User: How does a small binder grip a strand edge and its neighbouring loops, where acidic and basic side chains sit among exposed backbone groups and small greasy patches? The target is an aminoacyl-tRNA hydrolase from Actinomycetes, and the binder has 67 residues.

Target: MSDLVVNDRLVIPAAELAERFSRSSGPGGQGVNTTESRVELSFDLLRSPSVPDSLRQRMLERLDRRLVNGVVTVAASDSRTQLANREAARNRLAALLRDAAAPPPPRRRPTKPSRGAKERRLAAKKHRSEIKKGRRGQIE

Starting binder: PEMVRVGIYEVPAEDLARLRRLVRELRARGASYDERQRAVERSVPFAGHSPFILQYIERLEEEAAAQ

Predicted complex (target, then binder):
Amino acid sequence: MSDLVVNDRLVIPAAELAERFSRSSGPGGQGVNTTESRVELSFDLLRSPSVPDSLRQRMLERLDRRLVNGVVTVAASDSRTQLANREAARNRLAALLRDAAAPPPPRRRPTKPSRGAKERRLAAKKHRSEIKKGRRGQIE
Amino acid sequence: PEMVRVGIYEVPAEDLARLRRLVRELRARGASYDERQRAVERSVPFAGHSPFILQYIERLEEEAAAQ
Repeated sequence: MSDLVVNDRLVIPAAELAERFSRSSGPGGQGVNTTESRVELSFDLLRSPSVPDSLRQRMLERLDRRLVNGVVTVAASDSRTQLANREAARNRLAALLRDAAAPPPPRRRPTKPSRGAKERRLAAKKHRSEIKKGRRGQIE
Repeated sequence: PEMVRVGIYEVPAEDLARLRRLVRELRARGASYDERQRAVERSVPFAGHSPFILQYIERLEEEAAAQ
């Protein structure tokens, strides 16, 4: 099991991840399903030394209801093979942690307009150009 | 007491040895991974780290079986 890359500032070492395997529930579990293809992947967010303290607090608050004693667990069972579900669980955990770690969106600046300001500025430029063309014939 | 690092946790060596014997017995009886997980959970004071402990033990038992 390899390290889990969450983003460019957070990589979780493989030693901090735990996989758990179980049989998929439901009708497919009867008869011939002897393979434990369902995968759970766990990470201890509260206690991890790999997560910076400032980031940890944001992540704990955002994941609140997904944590059991500081541990986040995701599951994957949609694929036929354990290998595919392991990869799906990793992707799910990485996405969940990435969303939780994301900085708040920057505040919009109402004074930095996009196309509307460009149009007004062009119109003002055109208007000033017309004033110059009609320039004063007299002096002051 | 001697401590063994399991992921981010430290476990007394004698507790780890006891848990390893438990898991080995369960494997010999054909217990599922989930059954082995639950047994480890009941045997530790903090259930939240039991998936990490079981994963470590399972790796050791797989390596031993391959020899």

Expert: It has to offset the cost of stripping water from polar groups, through hydrogen bonds and close packing. All structures and outcomes here are computed, and none has been tested experimentally.

At the start, binder Ile8 lies against target Glu16, Asp44, Arg47 and Pro49, and binder Tyr9 hydrogen-bonds to that aspartate. The binder's second helix faces target Arg20, while its third brings Phe52 and Gln55 to the strand around target Ala18. Each mutant is made from, and compared with, the best design so far.

User: Is p.Glu41Leu bad news for predicted binding?

Expert: Yes, predicted binding suffers. Neither side chain at this second-helix position keeps a steady target contact. Binder Tyr33 loses its contacts with target Phe21 and Glu36, so the effect may be indirect.

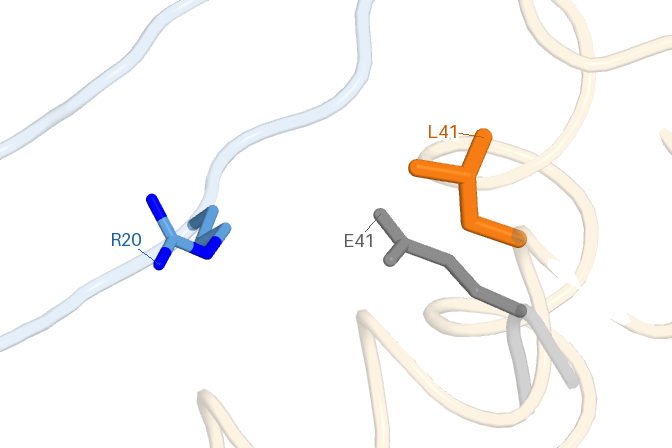
The p.Glu41Leu site near target Arg20, with the old side chain gray, the new one orange and target residues blue. Throughout, dashed lines are the polar contacts of just the one model drawn; some don't hold up in repeat predictions, and the text doesn't count them.

User: With p.Ile8Phe/p.Asp34Asn, does the binder become less sticky in the predictions?

Expert: Yes, it is predicted to be less sticky. Phenylalanine touches the same target residues as isoleucine, while neutral Asn34 gives up the salt bridge to target Arg20. Either edit could be responsible.

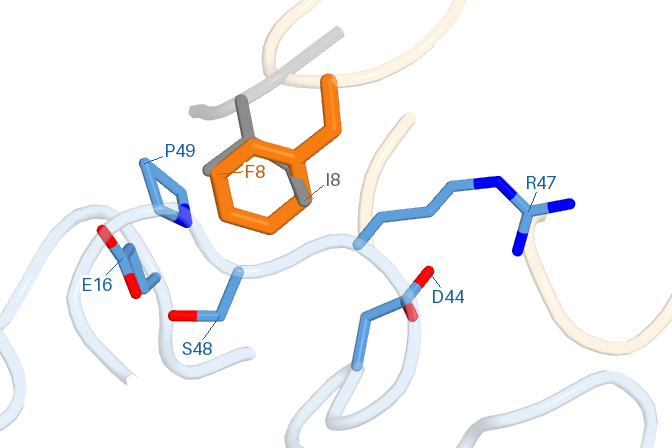
The p.Ile8Phe edit beside target Glu16, Asp44, Arg47 and Pro49.

User: Does p.Asp34Tyr/p.Phe52Met favour binding or disfavour it?

Expert: The predictions disfavour it. Binder Tyr34 trades the Arg20 salt bridge for packing against target Phe21, Ser22 and Glu36. Binder Met52 keeps target Glu16 and Ala18 but loses Leu17, Ser42 and Phe43. The effects of the edits cannot be separated.

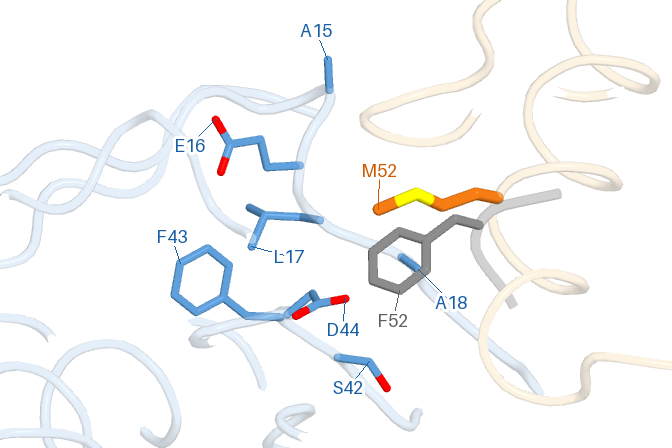
The p.Phe52Met edit among target Glu16, Leu17, Ala18, Ser42 and Phe43.

User: Weaker or stronger: the binder with p.Gly48Ala?

Expert: Stronger, as modelled, and this becomes the best design so far. Glycine only grazes target Val71, whereas alanine's methyl group rests against both Val68 and Val71. It probably fills a small hydrophobic gap and may steady the third helix. Nearby, target Arg20 exchanges its salt bridge with binder Asp34 for one with Glu41.

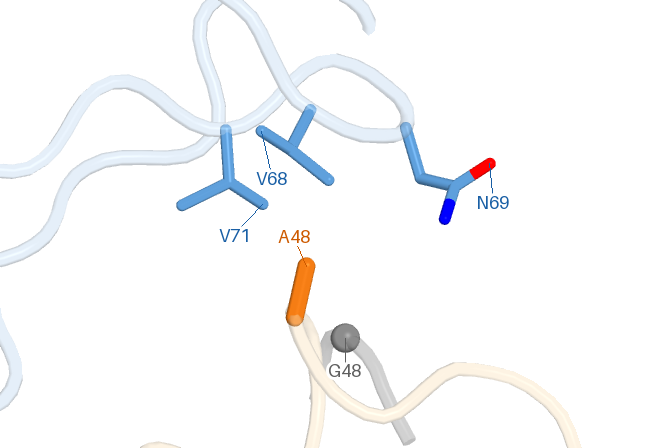
The p.Gly48Ala edit beside target Val68, Asn69 and Val71.

User: Is p.Ile8Pro/p.Phe52Tyr bad news?

Expert: Yes, computed binding falls. Proline only brushes the surface that isoleucine covered. Binder Tyr52 hydrogen-bonds to the backbone of target Glu16 and Asp44 but leaves Ser42, Phe43 and Val71, and binder Ala48 loses its valine contacts. The new bonds seem not to repay the combined loss of packing.

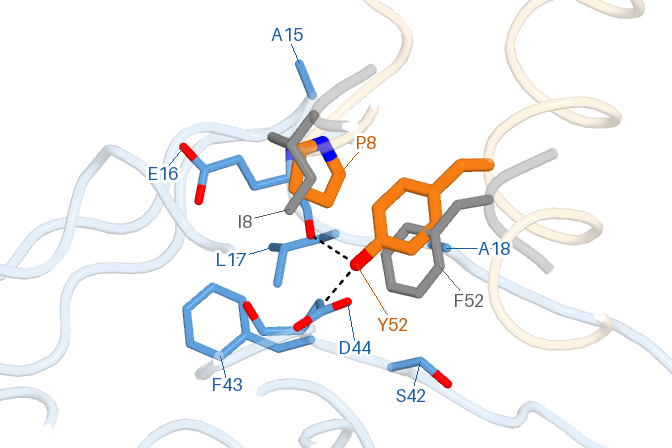
The p.Ile8Pro/p.Phe52Tyr mutant, with target Glu16, Leu17, Ala18 and Asp44.

User: Does p.Gln55Ala make the binder less sticky?

Expert: Yes, less sticky by prediction. Glutamine hydrogen-bonds to the backbone of target Leu17 and Glu19 and lies against Ala18. Alanine hardly reaches Ala18 and has no side-chain amide to satisfy that strand edge, which likely explains the loss.

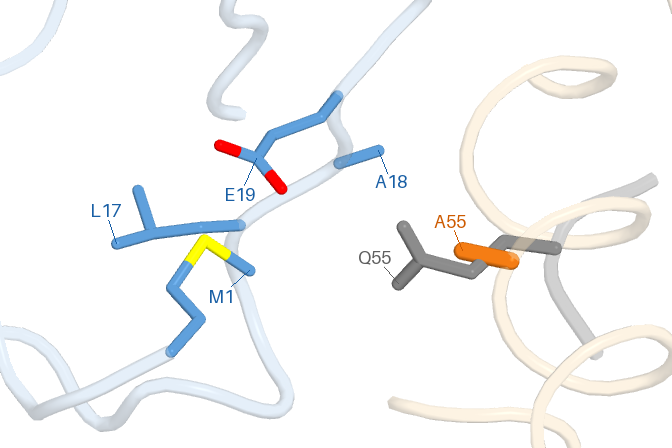
The p.Gln55Ala edit opposite target Leu17, Ala18 and Glu19.

User: Does p.Tyr9Trp favour binding or disfavour it?

Expert: The predictions strongly disfavour it. Tryptophan on this binder strand still hydrogen-bonds to target Asp44 but loses the packing against Arg47, and binder His49 lets go of target Asn69. The larger ring may fit poorly, though these changes hardly explain so large a drop.

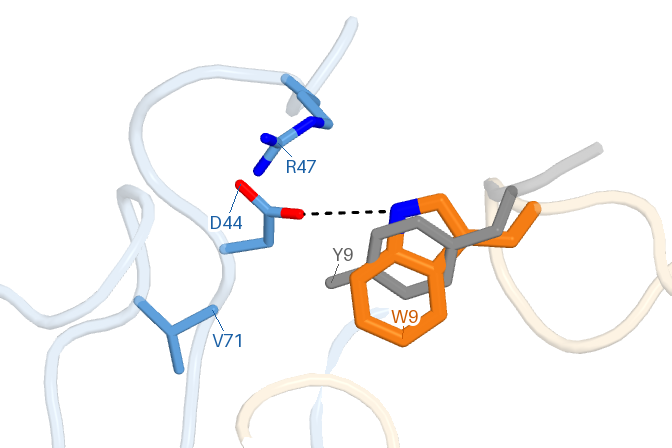
The p.Tyr9Trp edit near target Asp44, Arg47 and Val71.

User: Weaker or stronger with p.Ile8Glu/p.Ser50Glu?

Expert: Much weaker in the prediction, with no reliable bound arrangement to inspect. Binder Glu8 would bring negative charge near target Glu16 and Asp44, and Glu50 replaces a small serine that skims target Arg20. Repulsion or crowding is plausible, but neither edit is isolated.

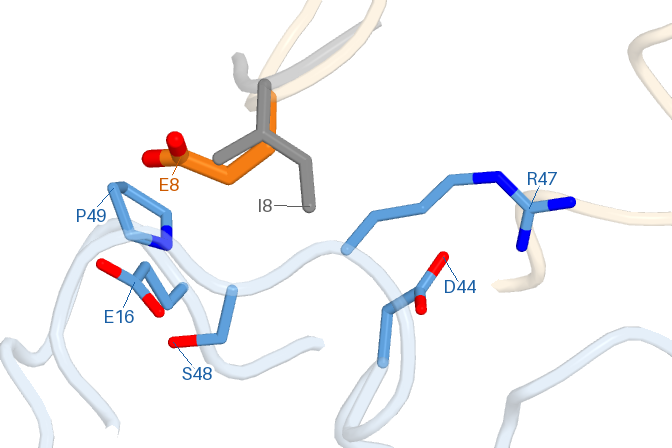
The p.Ile8Glu edit laid onto the earlier pose, near target Glu16, Asp44 and Arg47.

User: Is p.Ala47Pro bad news?

Expert: No, good news: predicted binding rises, and the proline is carried forward. Neither residue makes steady contact with the target. Proline restricts the backbone and often suits the beginning of a helix, so it may help position the third one. Elsewhere, binder Asp34 regains its salt bridge to target Arg20.

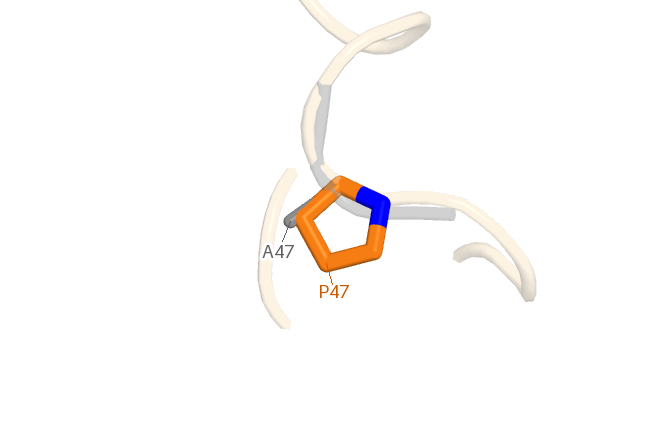
The p.Ala47Pro edit, with no target residue close enough to draw.

User: Does the binder become less sticky with p.Phe52Met/p.Gln55Glu?

Expert: Yes, it is predicted to be far less sticky, and no dependable complex emerges. Methionine removes the ring lying across target Leu17, Ala18 and Phe43. Glutamate, unlike glutamine, cannot normally donate a side-chain hydrogen bond to a backbone carbonyl. Both could contribute.

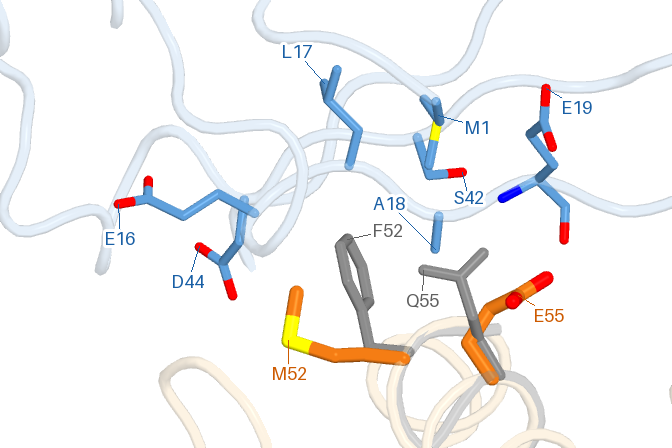
The p.Phe52Met/p.Gln55Glu mutant laid onto the earlier pose, near target Leu17, Ala18 and Glu19.

User: Does p.Glu63Arg favour binding or disfavour it?

Expert: Neither, the predictions suggest, so the edit is not kept. Both side chains, late in the binder's third helix, lack steady target contacts, which probably explains why reversing the charge matters little.

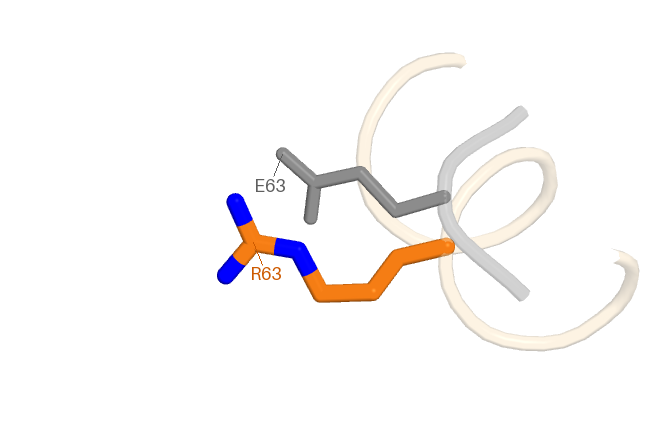
The p.Glu63Arg edit, with no target residue near enough to show.

User: Weaker or stronger: the p.Ala48Glu mutant?

Expert: Weaker, as computed. Glutamate still touches target Val68 and Val71 and adds a hydrogen bond to Asn69, but binder His49 loses its bonds to target Arg47 and Asn69. A methyl group seems to suit this greasy spot better than a long, charged side chain.

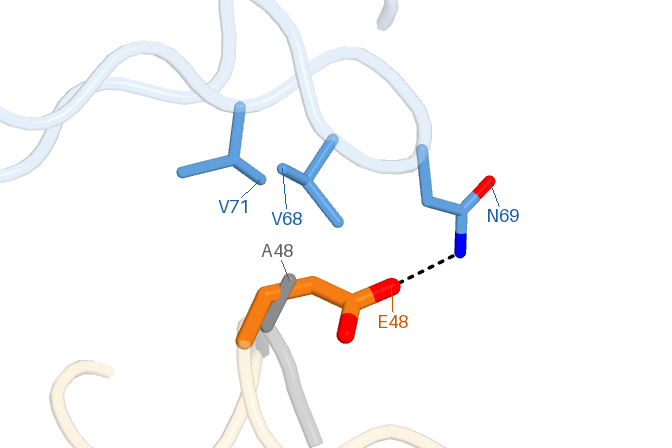
The p.Ala48Glu edit beside target Val68, Asn69 and Val71.

User: Is p.Tyr33Ser/p.Phe46Glu bad news?

Expert: No, predicted binding improves, and both edits join the best design so far. Binder Ser33 gives up packing against target Phe21 but keeps a backbone hydrogen bond to Glu36. In the binder's loop, Glu46 hydrogen-bonds to target Asn69, which phenylalanine scarcely touched. That polar pairing looks sensible, but the credit belongs to the edits together.

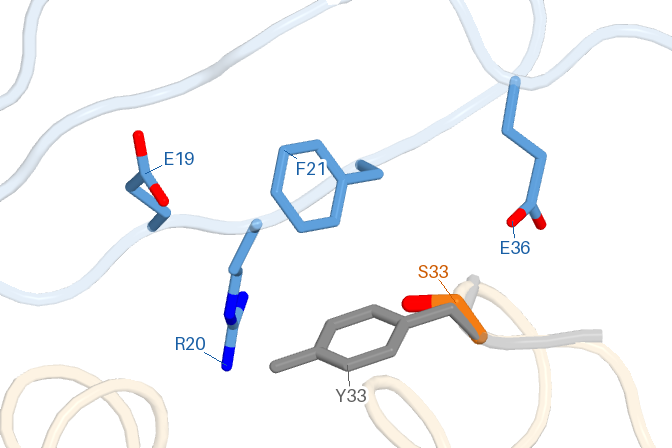
The p.Tyr33Ser edit near target Arg20, Phe21 and Glu36.

User: With p.Ser50Asp, is the binder less sticky?

Expert: Yes, far less sticky in the predictions, which find no trustworthy docking. In the best design so far, binder Ser50 hydrogen-bonds to target Arg20. An acid might seem a natural partner for arginine, but this position may lack the room or the water access that a carboxylate needs.

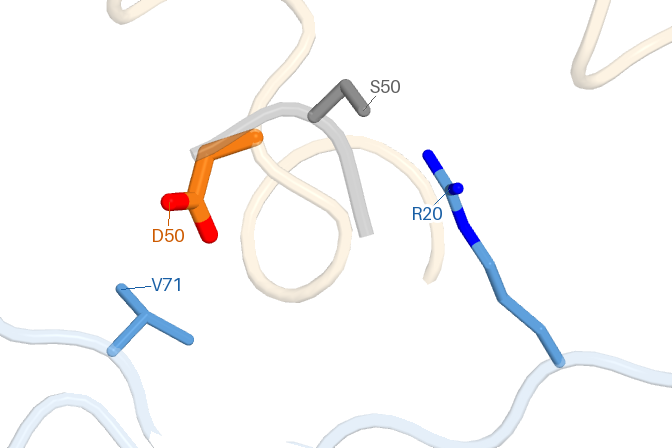
The p.Ser50Asp edit laid onto the earlier pose, near target Arg20 and Val71.

User: Does p.Phe52Leu favour binding or disfavour it?

Expert: Neither, it seems: predicted binding is about the same, and phenylalanine stays. Leucine retains target Glu16 and Ala18 while losing Leu17, Ser42, Phe43, Asp44 and Val71. The ring's wider reach is apparently dispensable here, which cautions against blaming methionine for the earlier paired losses.

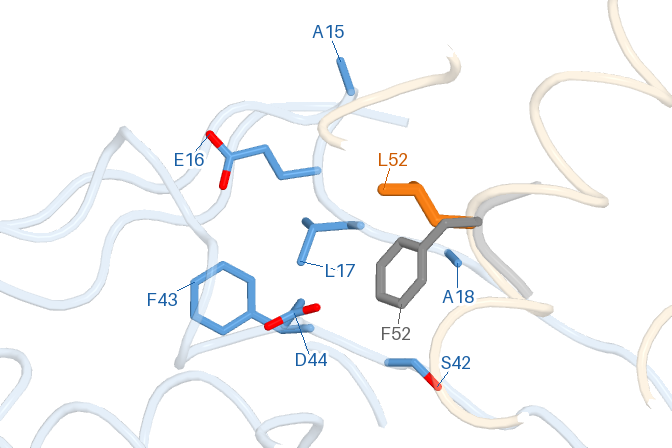
The p.Phe52Leu edit among target Glu16, Ala18, Ser42 and Phe43.

User: Weaker or stronger with p.Ser32Arg/p.Ser50Asp?

Expert: Much weaker by prediction, again without a credible bound structure. Binder Ser32 sits in a loop, just brushing target Glu36, and arginine there offers no rescue. Since p.Ser50Asp alone has a similar effect, this says little about Arg32 itself.

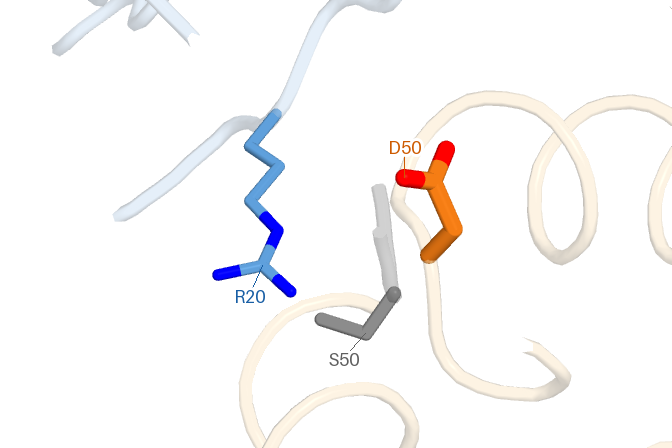
The p.Ser50Asp edit of this double mutant laid onto the earlier pose, beside target Arg20.

User: Is p.Gln37Leu bad news?

Expert: No, modelled binding rises, and the leucine is kept. It loses glutamine's hydrogen bond to the backbone of target Phe21 but still lies against Arg20. That arginine now gains hydrogen bonds from binder Ser33 and a salt bridge with Asp34. Leucine may support its hydrocarbon stem, positioning it for these polar partners.

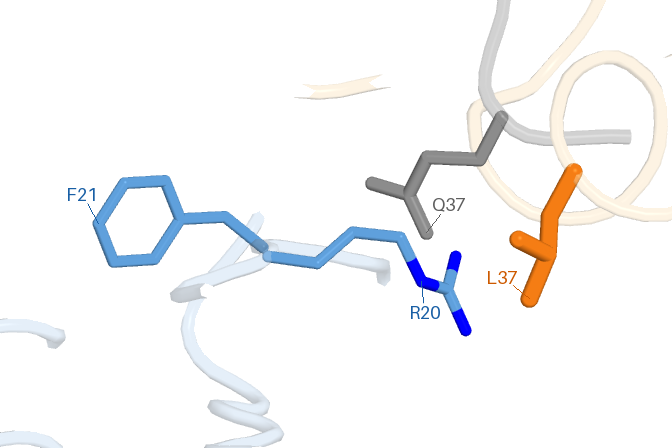
The p.Gln37Leu edit beside target Arg20 and Phe21.

User: Does p.Ile8His leave the binder less sticky?

Expert: Yes, predicted binding drops sharply. Histidine touches the same target residues, Glu16, Asp44, Arg47 and Pro49, yet binder Ser33 and Asp34 lose their hold on target Arg20. A flat, polar ring may seat the binder differently from branched isoleucine, though the local contacts do not show why.

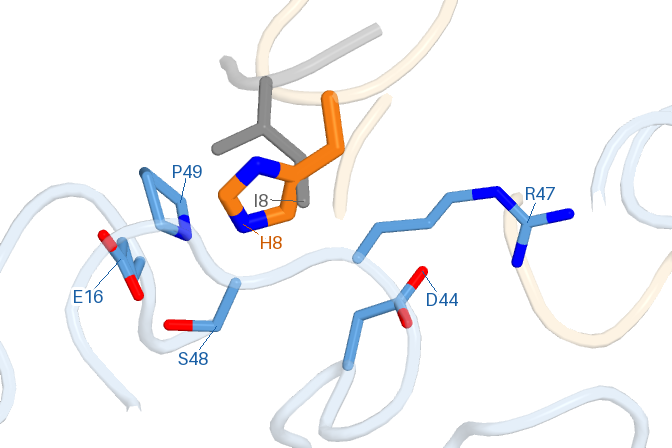
The p.Ile8His edit beside target Glu16, Asp44, Arg47 and Pro49.

User: Which design comes out best overall?

Expert: The one carrying p.Tyr33Ser/p.Gln37Leu/p.Phe46Glu/p.Ala47Pro/p.Gly48Ala. It is predicted to bind far better than the starting binder, with a confidently modelled interface.

Its sequence: PEMVRVGIYEVPAEDLARLRRLVRELRARGASSDERLRAVERSVPEPAHSPFILQYIERLEEEAAAQ

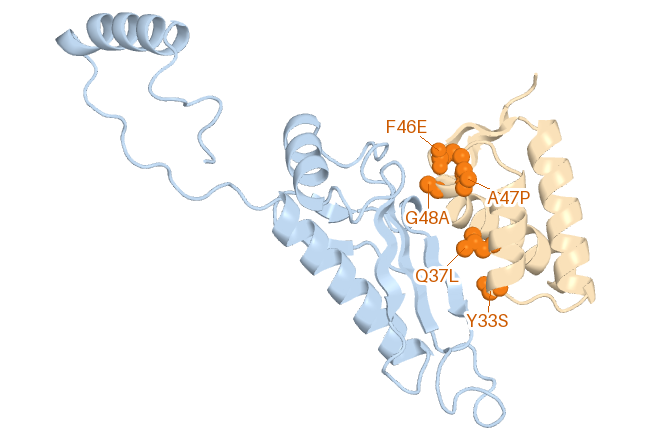
The final complex, with the target pale blue, the binder pale orange and side chains that differ from the start as orange spheres.

User: What does this target want from a binder?

Expert: The predictions favour branched, nonpolar Ile8 against target Glu16, Asp44, Arg47 and Pro49, with Tyr9 bonding to Asp44. Along the strand, they favour the amide of binder Gln55 for the backbone of target Leu17 and Glu19, and a hydrophobic residue at binder position 52, either phenylalanine or leucine.

Around target Arg20, they favour binder Leu37 for packing, Ser33 and Asp34 as polar partners, and a small, neutral Ser50. Binder Ala48 suits target Val68 and Val71, with Pro47 beside it, and binder Glu46 pairs with target Asn69, although Glu46 and Ser33 are supported only as a pair.

The predictions argue most strongly against histidine at binder position 8, tryptophan at 9 and aspartate at 50, and also against leucine at 41, glutamate at 48 and alanine at 55. An added hydrogen bond or a nearby opposite charge is no guarantee of better predicted binding when the side chain fits its surroundings poorly.